Q: The target is a phage protein from Betaproteobacteria: MSSYYVVSVNHTHRRHKYITFWRPDDRGYCWALSNAGKYAEANIRAHLGYYNSGCSSIAVRCQIVDPLGVAPIPGHHDFDAGPVVENTRANWKVLLANMVTQPQYKPHPLFKGARRAEWEMA

The starting design is a 93-residue minibinder: SARAELEALRRRAFGEAIALAEERMRASGSETVDEDAVMAEVIERNIGELFRLYREEHGDTAELREEFRDYLEELKTELLVRYGNYAEEARRQ

Folding the sequences together gives this model.
Amino acid sequence: MSSYYVVSVNHTHRRHKYITFWRPDDRGYCWALSNAGKYAEANIRAHLGYYNSGCSSIAVRCQIVDPLGVAPIPGHHDFDAGPVVENTRANWKVLLANMVTQPQYKPHPLFKGARRAEWEMA
Amino acid sequence: SARAELEALRRRAFGEAIALAEERMRASGSETVDEDAVMAEVIERNIGELFRLYREEHGDTAELREEFRDYLEELKTELLVRYGNYAEEARRQ
């Protein structure tokens, strides 16, 4: 049985320490995987343009994401949550290599060291 | 200091976001709200004071407006994440 996290591409910013995920039931965002929604594959595939648009979101199997989790920095921003996924080039490389399918729009994630493109500023 | 004032303003903005979200839920009769719209409005209400304090803290650099734009995007996401934690905690009660 596979479940997916939905990763927010457009709400993960260069200075954030953690990659942002969607909460359950399309209802908000979180950094801690313990707060993240676990979406059924059938639901993800029925709405790929929403859950895996590329520009806003990508869907990645929980089994791929969970090993990337690390203990959060105590008292940073999330209440009692962990593990978190660090906002690094290496972690994004893993996520982008493991999207449920190729999205309609190419993802341009922001992390420390990422190049700025003009469309990222709108 | 400008840094301290920025922190105070961010706390105030989060309080405003909670109040606005609750008002909209009452008006619509819904248990949910368009969180992106709420946070965007709260930032818009505070954008002048945010810019003044940001400029005071970071100076008049050539990149000031671009850096401030990044700052606002980061702030919006922080408000969204904090609101999510708040709303989830409220539902558990």
């Amino acid at each position: 049985m596979s479940s997916y996290y939905v990763v927010s591409v457009n709400h993960t910013h260069r200075r954030h320490k953690y990659i942002t995920f969607w909460r359950p039931d399309d209802r908000g965002y979180c950094w801690a995987l313990s707060n993240a929604g676990k979406y059924a594959e059938a639901n993800i595939r029925a709405h790929l343009g929403y859950y895996n648009s590329g520009c806003s979101s990508i869907a990645v199997r929980c089994q791929i994401v969970d090993p990337l989790g690390v203990a959060p920095i105590p008292g940073h921003h999330d209440f009692d949550a962990g593990p978190v996924v660090e906002n690094t080039r290496a972690n994004w490389k893993v996520l982008l290599a493991n999207m449920v399918t190729q999205p309609q729009y190419k993802p341009h994630p922001l992390f420390k060291g990422a190049r700025r493109a003009e469309w990222e500023m709108a | 200091s400008a840094r301290a004032e920025l922190e105070a303003l961010r706390r105030r903005a989060f309080g405003e976001a909670i109040a606005l979200a609750e008002e909209r839920m009452r008006a619509s009769g819904s248990e949910t709200v368009d969180e992106d719209a709420v946070m965007a409005e709260v930032i818009e209400r505070n954008i002048g004071e945010l810019f003044r304090l940001y400029r005071e803290e970071h100076g008049d650099t050539a990149e000031l407006r671009e850096e401030f734009r990044d700052y606002l995007e980061e702030l919006k996401t922080e408000l969204l994440v904090r609101y999510g934690n708040y709303a989830e905690e409220a539902r558990r009660q």

How does it sit on the target?

A: The structures, and every verdict on binding, are computed rather than measured. The binder docks mainly through helix 3. Its T77 hydrogen-bonds to target H11 and H13, while its V81 rests against target Y29, C30 and W31. Binder E66 and D70 form salt bridges with target R116, E74 with target R15, and E88 with target R23.

Q: In the first round, are binder substitutions D36→N, E67→K, E78→A and E88→K likely to hurt the interaction?

A: Yes, they are predicted to hurt it badly, leaving no reliable pose. Binder E78 loses the side chain that meets target W31, and E88's attraction to target R23 becomes potential repulsion. Removing four acids plausibly suits this arginine-rich surface poorly.

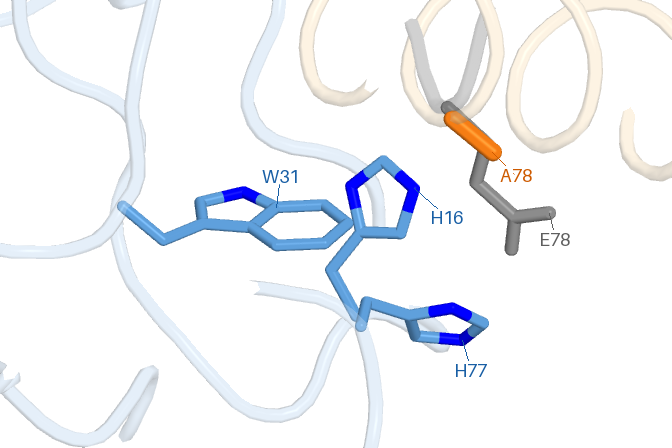
E78→A is laid onto the earlier pose near target H16, W31 and H77, with the old side chain gray, the new orange and target residues blue. The close-ups each come from a single predicted structure, whose polar contacts are dashed; only those that persist from model to model count as bonds in the text.

Q: Do E66→K, E73→Q, E78→H and N85→I impair binding?

A: Yes, predicted binding is severely impaired and the placement uncertain. Isoleucine cannot reproduce binder N85's hydrogen bonds to target R23 and D78, though any of the four could contribute.

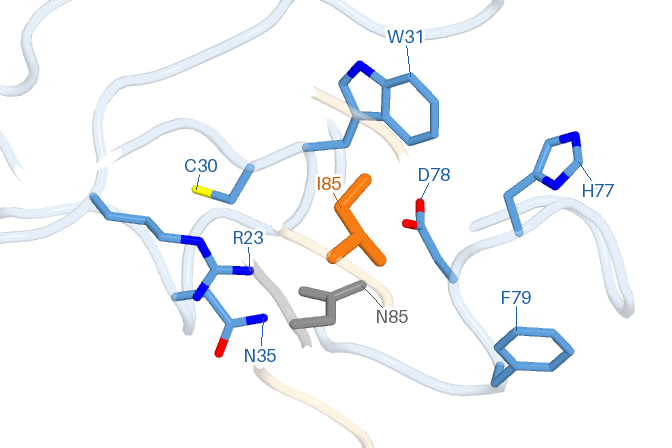
N85→I is shown with target R23, D78 and F79.

Q: Would F14→L, I43→V, E66→R and E74→D disrupt binding?

A: Yes, modelled binding is heavily disrupted, with no dependable pose. The shorter D74 may struggle to reach target R15. Binder F14 and I43 have no lasting target contact, but might support the fold.

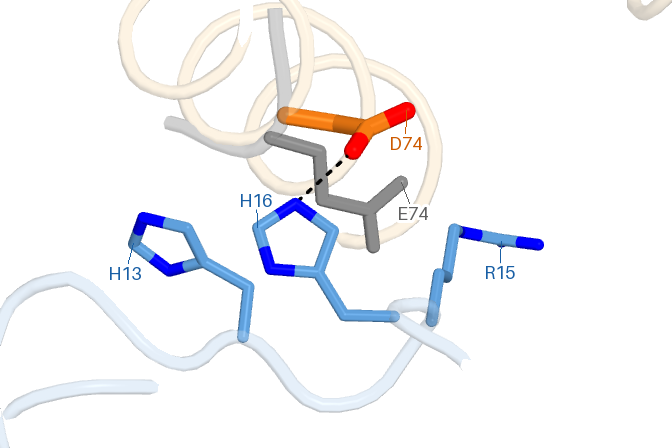
E74→D is shown with target H13, R15 and H16.

Q: Would R69→Q and R91→A be a step backward?

A: Yes, predicted binding worsens greatly, and docking becomes uncertain. The contacts don't explain it: binder R69 only grazes target M121, and R91 sits unfavorably near target R27.

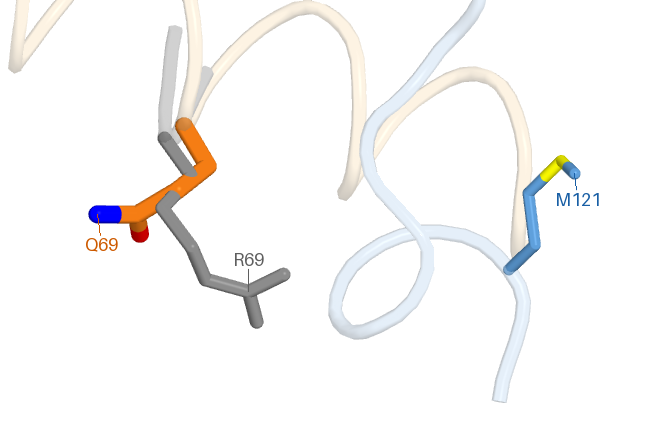
R69→Q is shown with target M121.

Q: Are D70→E, T77→I, N85→D and E88→D likely to hurt the interaction?

A: Yes, they are expected to hurt it. All three new acids form salt bridges. Binder I77 still lies against target H11, H13 and H16, but loses threonine's hydrogen bonds to the first two, a plausible cost.

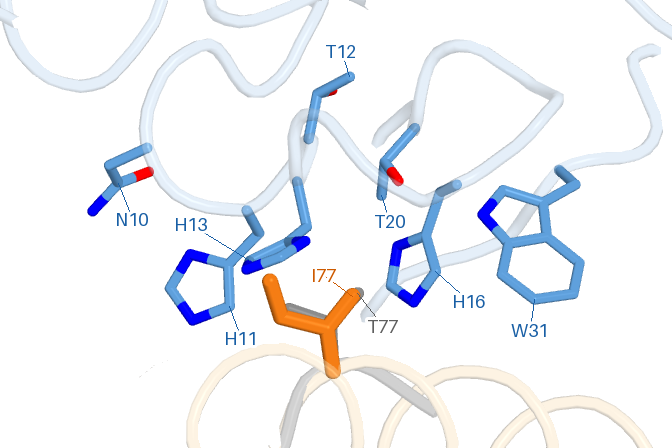
T77→I is shown with target H11, H13 and H16.

Q: Do I47→E and N85→E impair binding?

A: No, predicted binding stays about level. Binder position 85 loses its hydrogen bonds and only brushes target R23, perhaps offset by new bonds from binder D36 to target H11 and Y29. Position 47 stays off the interface. The start remains the best design so far.

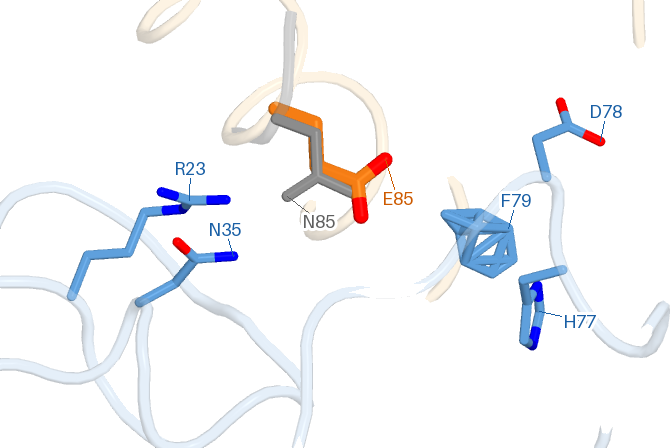
N85→E is shown with target R23, D78 and F79.

Q: Would T77→I, V81→L, G84→D and N85→Q disrupt binding?

A: Yes, the prediction is severe disruption, without a trustworthy pose. The hydroxyl at binder 77 disappears, and leucine may crowd the spot V81 occupies against target Y29, C30 and W31.

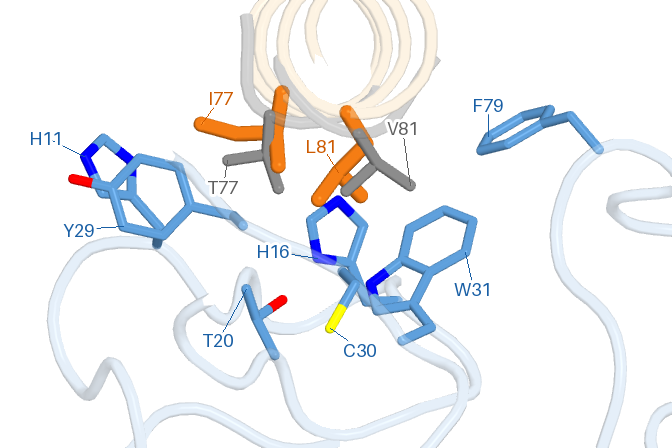
V81→L and T77→I are shown with target H11, Y29 and W31.

Q: Would D70→E and N85→D be a step backward?

A: No, they are a predicted step forward, and both carry into the best design so far. The longer E70 reaches target R14 and R15 as well as R116. Binder D85 turns a hydrogen bond with target R23 into a salt bridge and bonds to target N35. Both appear in round five, which implicates T77→I, E88→D or both in that loss.

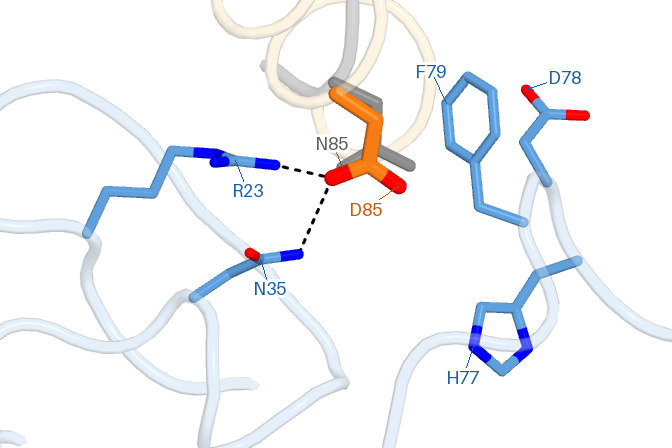
N85→D is shown with target R23, N35 and F79.

Q: On that design, are E5→A, A62→P, E67→D and D85→E likely to hurt?

A: Yes, they are predicted to hurt. Binder positions 5 and 62 lie off the interface, and 67 keeps a salt bridge to target R116. E85 still meets target F79 but loses target R23 and N35, suggesting the extra length misplaces its charge.

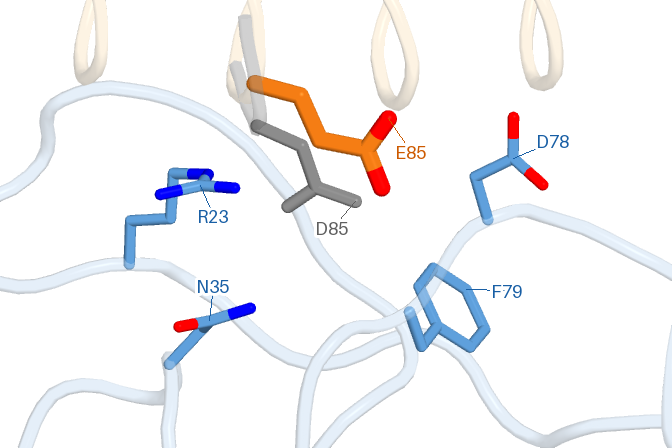
D85→E is shown with target R23, N35 and F79.

Q: Do D36→E and I47→E impair binding?

A: No, they improve predicted binding, and both are kept. On helix 2, E36 hydrogen-bonds to target H11 and Y29, where D36 has no lasting contact in the preceding design. Extra reach is the likely explanation, though E47 could help indirectly.

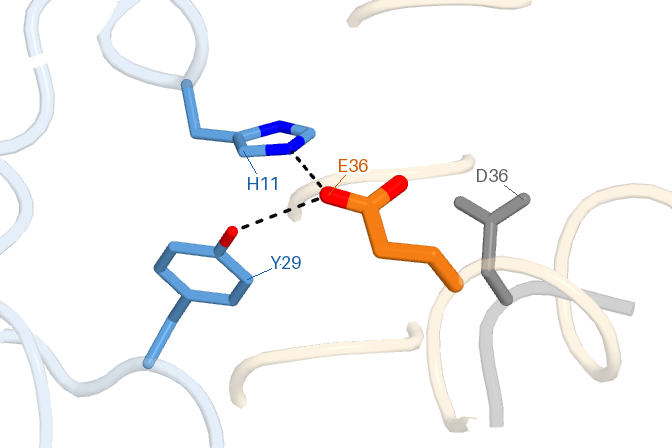
D36→E is shown with target H11 and Y29.

Q: Would E67→Q, Y71→F, E78→H and E89→A disrupt binding?

A: Yes, computed binding falls far below the best design so far. Binder 67 loses its salt bridge, now with target R15, 78 its hydrogen bond to target H16, and 89 its contact with target F79. Their effects cannot be separated.

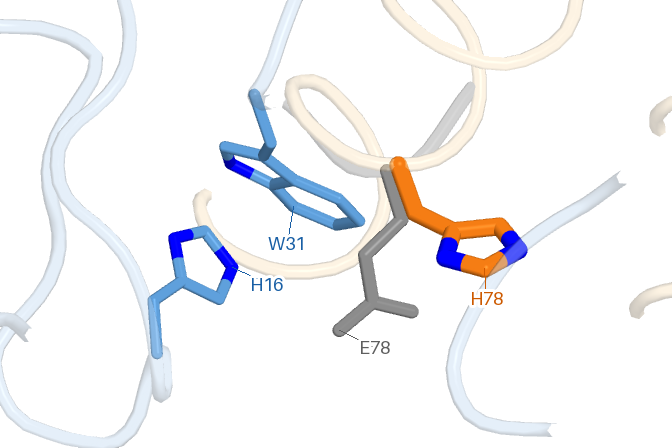
E78→H is shown with target H16 and W31.

Q: Would E74→N and R91→D be a step backward?

A: Yes, a large one in the predictions. Neutral N74 hydrogen-bonds to target H16 but gives up the salt bridge to target R15, which binder E67 and E70 also lose. Position 91 has no stable contact either way, making 74 the likelier cause.

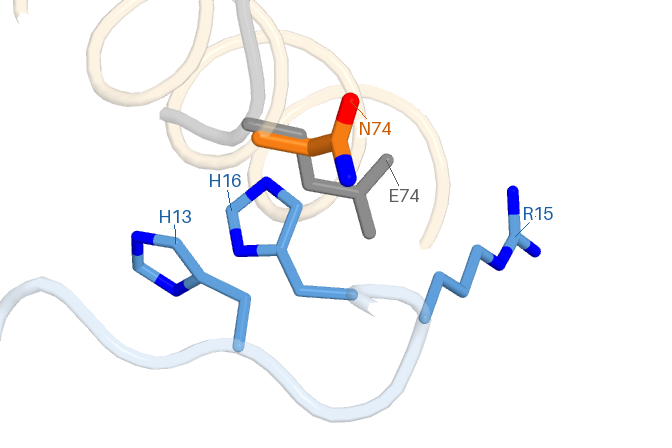
E74→N is shown with target H13, R15 and H16.

Q: Are E78→K and E88→W likely to hurt the interaction?

A: Yes, they are expected to hurt it badly. Binder W88 settles against target R23 and P24, and K78 against target H16 and W31. That packing apparently cannot replace the lost hydrogen bonds from binder E78 to target H16 and binder G84 to target R23.

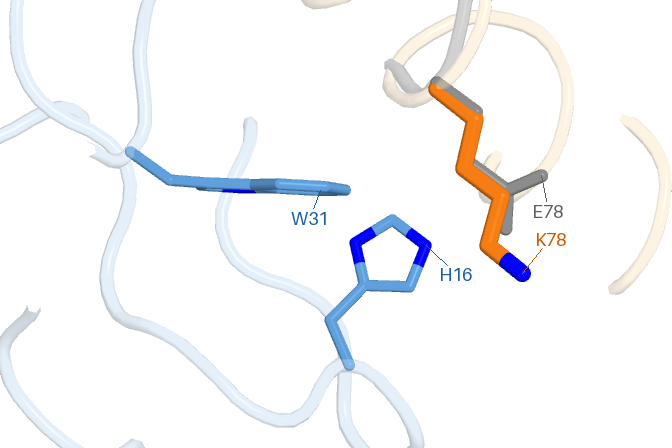
E78→K is shown with target H16 and W31.

Q: Do T77→Q and D85→E impair binding?

A: Yes, modelled binding is greatly impaired, and no convincing pose emerges. Both side chains grow, so they may overshoot target H11 and H13 in one case and target R23 in the other.

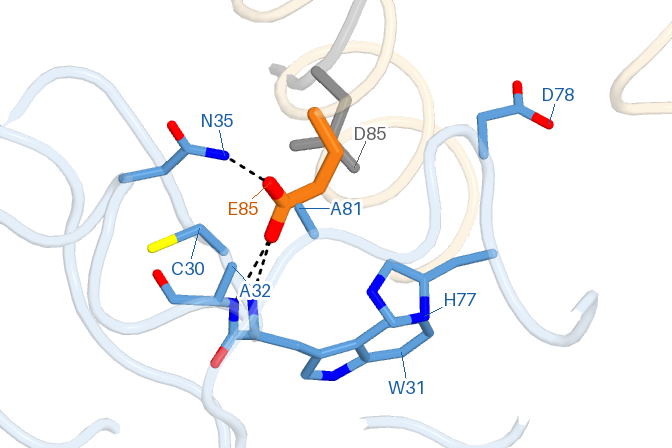
D85→E is shown with target W31, N35 and D78.

Q: Would E36→D and E89→A disrupt binding?

A: Yes, predicted binding weakens. The shorter D36 keeps its hydrogen bond to target H11 but misses target Y29, while A89 leaves target F79. Either loss could matter.

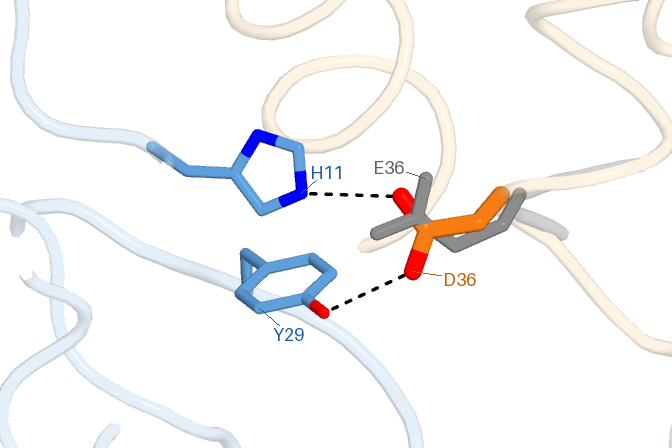
E36→D is shown with target H11 and Y29.

Q: Would E36→K and R92→G be a step backward?

A: Yes, computed binding worsens. Binder K36 bonds to target Y29 but not H11, again suggesting that holding both matters. G92 loses only a faint touch on target N35, though glycine may loosen the helix.

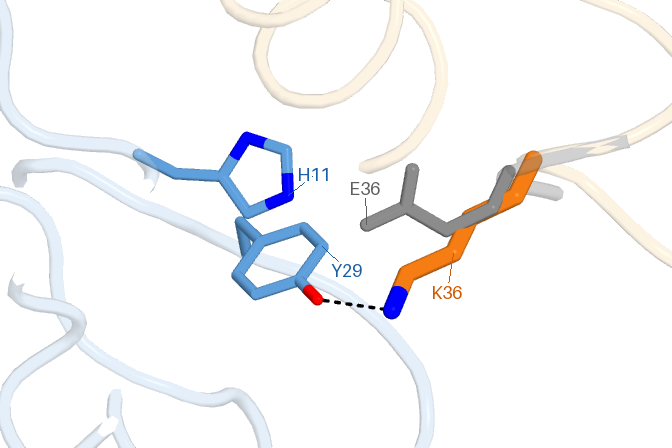
E36→K is shown with target H11 and Y29.

Q: Are A13→M, E66→R, E67→D and E73→Q likely to hurt the interaction?

A: No, they are actually predicted to help, and all four are kept. Binder R66 gains packing against target R116 and E120, despite sharing the former's charge. Q73 retains a backbone hydrogen bond with target H13, D67 loses target R15, and M13 stays off the interface. These mixed changes don't clearly explain the gain.

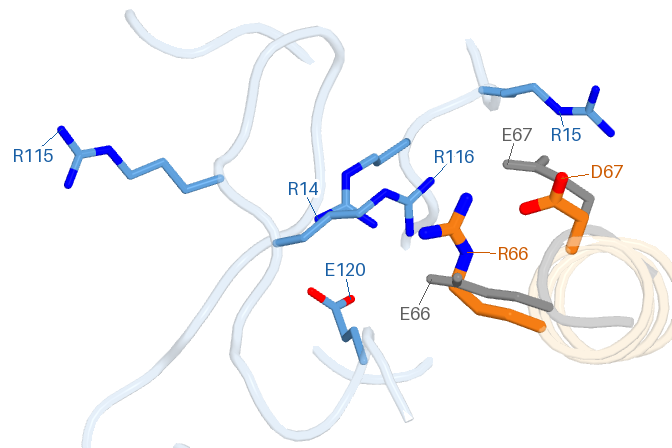
E66→R and E67→D are shown with target R15, R116 and E120.

Q: Do E35→N and T77→I impair binding?

A: Yes, predicted binding is sharply impaired. Binder 35 loses only glancing contacts with target R27 and G28. I77 forfeits the hydrogen bonds to target H11 and H13, and binder E36 and Q73 lose bonds too, suggesting threonine supports a wider network.

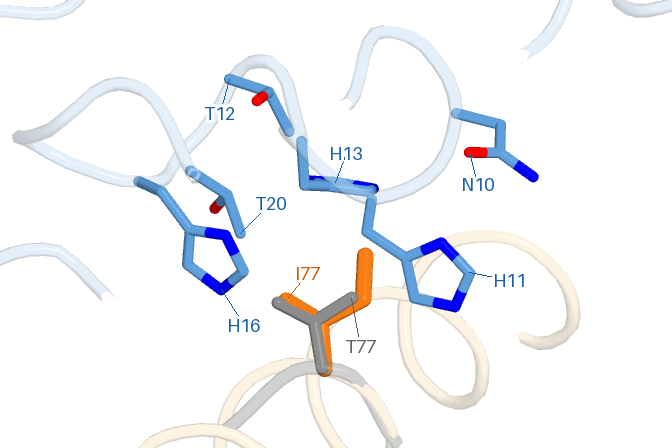
T77→I is shown with target H11, H13 and H16.

Q: Which design is best overall?

A: The one from round seventeen, predicted to bind far better than the start. It carries A13→M, D36→E, I47→E, E66→R, E67→D, D70→E, E73→Q and N85→D: SARAELEALRRRMFGEAIALAEERMRASGSETVDEEAVMAEVIERNEGELFRLYREEHGDTAELRRDFREYLQELKTELLVRYGDYAEEARRQ

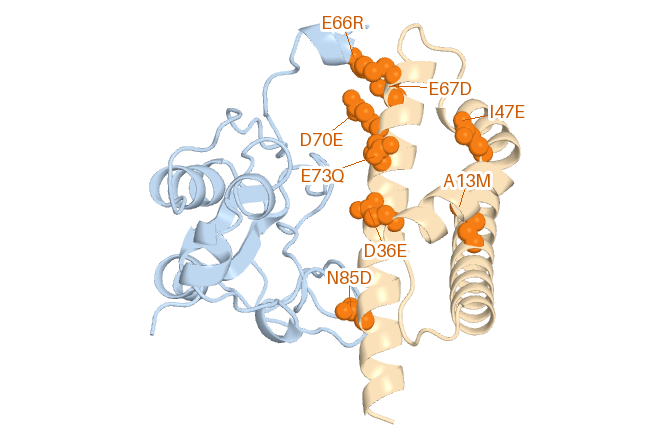
The final complex shows the target in pale blue and the binder in pale orange, with side chains changed from the start as orange spheres.

Q: What does this target want from a binder?

A: The predictions favor a helix with a small hydroxyl side chain, T77, among target H11, H13 and H16, and hydrophobic L80 and V81 on the patch around target Y29. Around these they favor acids of suitable length: glutamate at 70 and 74 for target R116 and R15, at 78 for target H16, and at 36 for target H11 and Y29, but aspartate at 85 for target R23.

They disfavor designs that replace T77 with isoleucine or glutamine, shorten E74, remove the acid at 78 or lengthen D85. Since substitutions come in groups, each single-position preference remains an inference.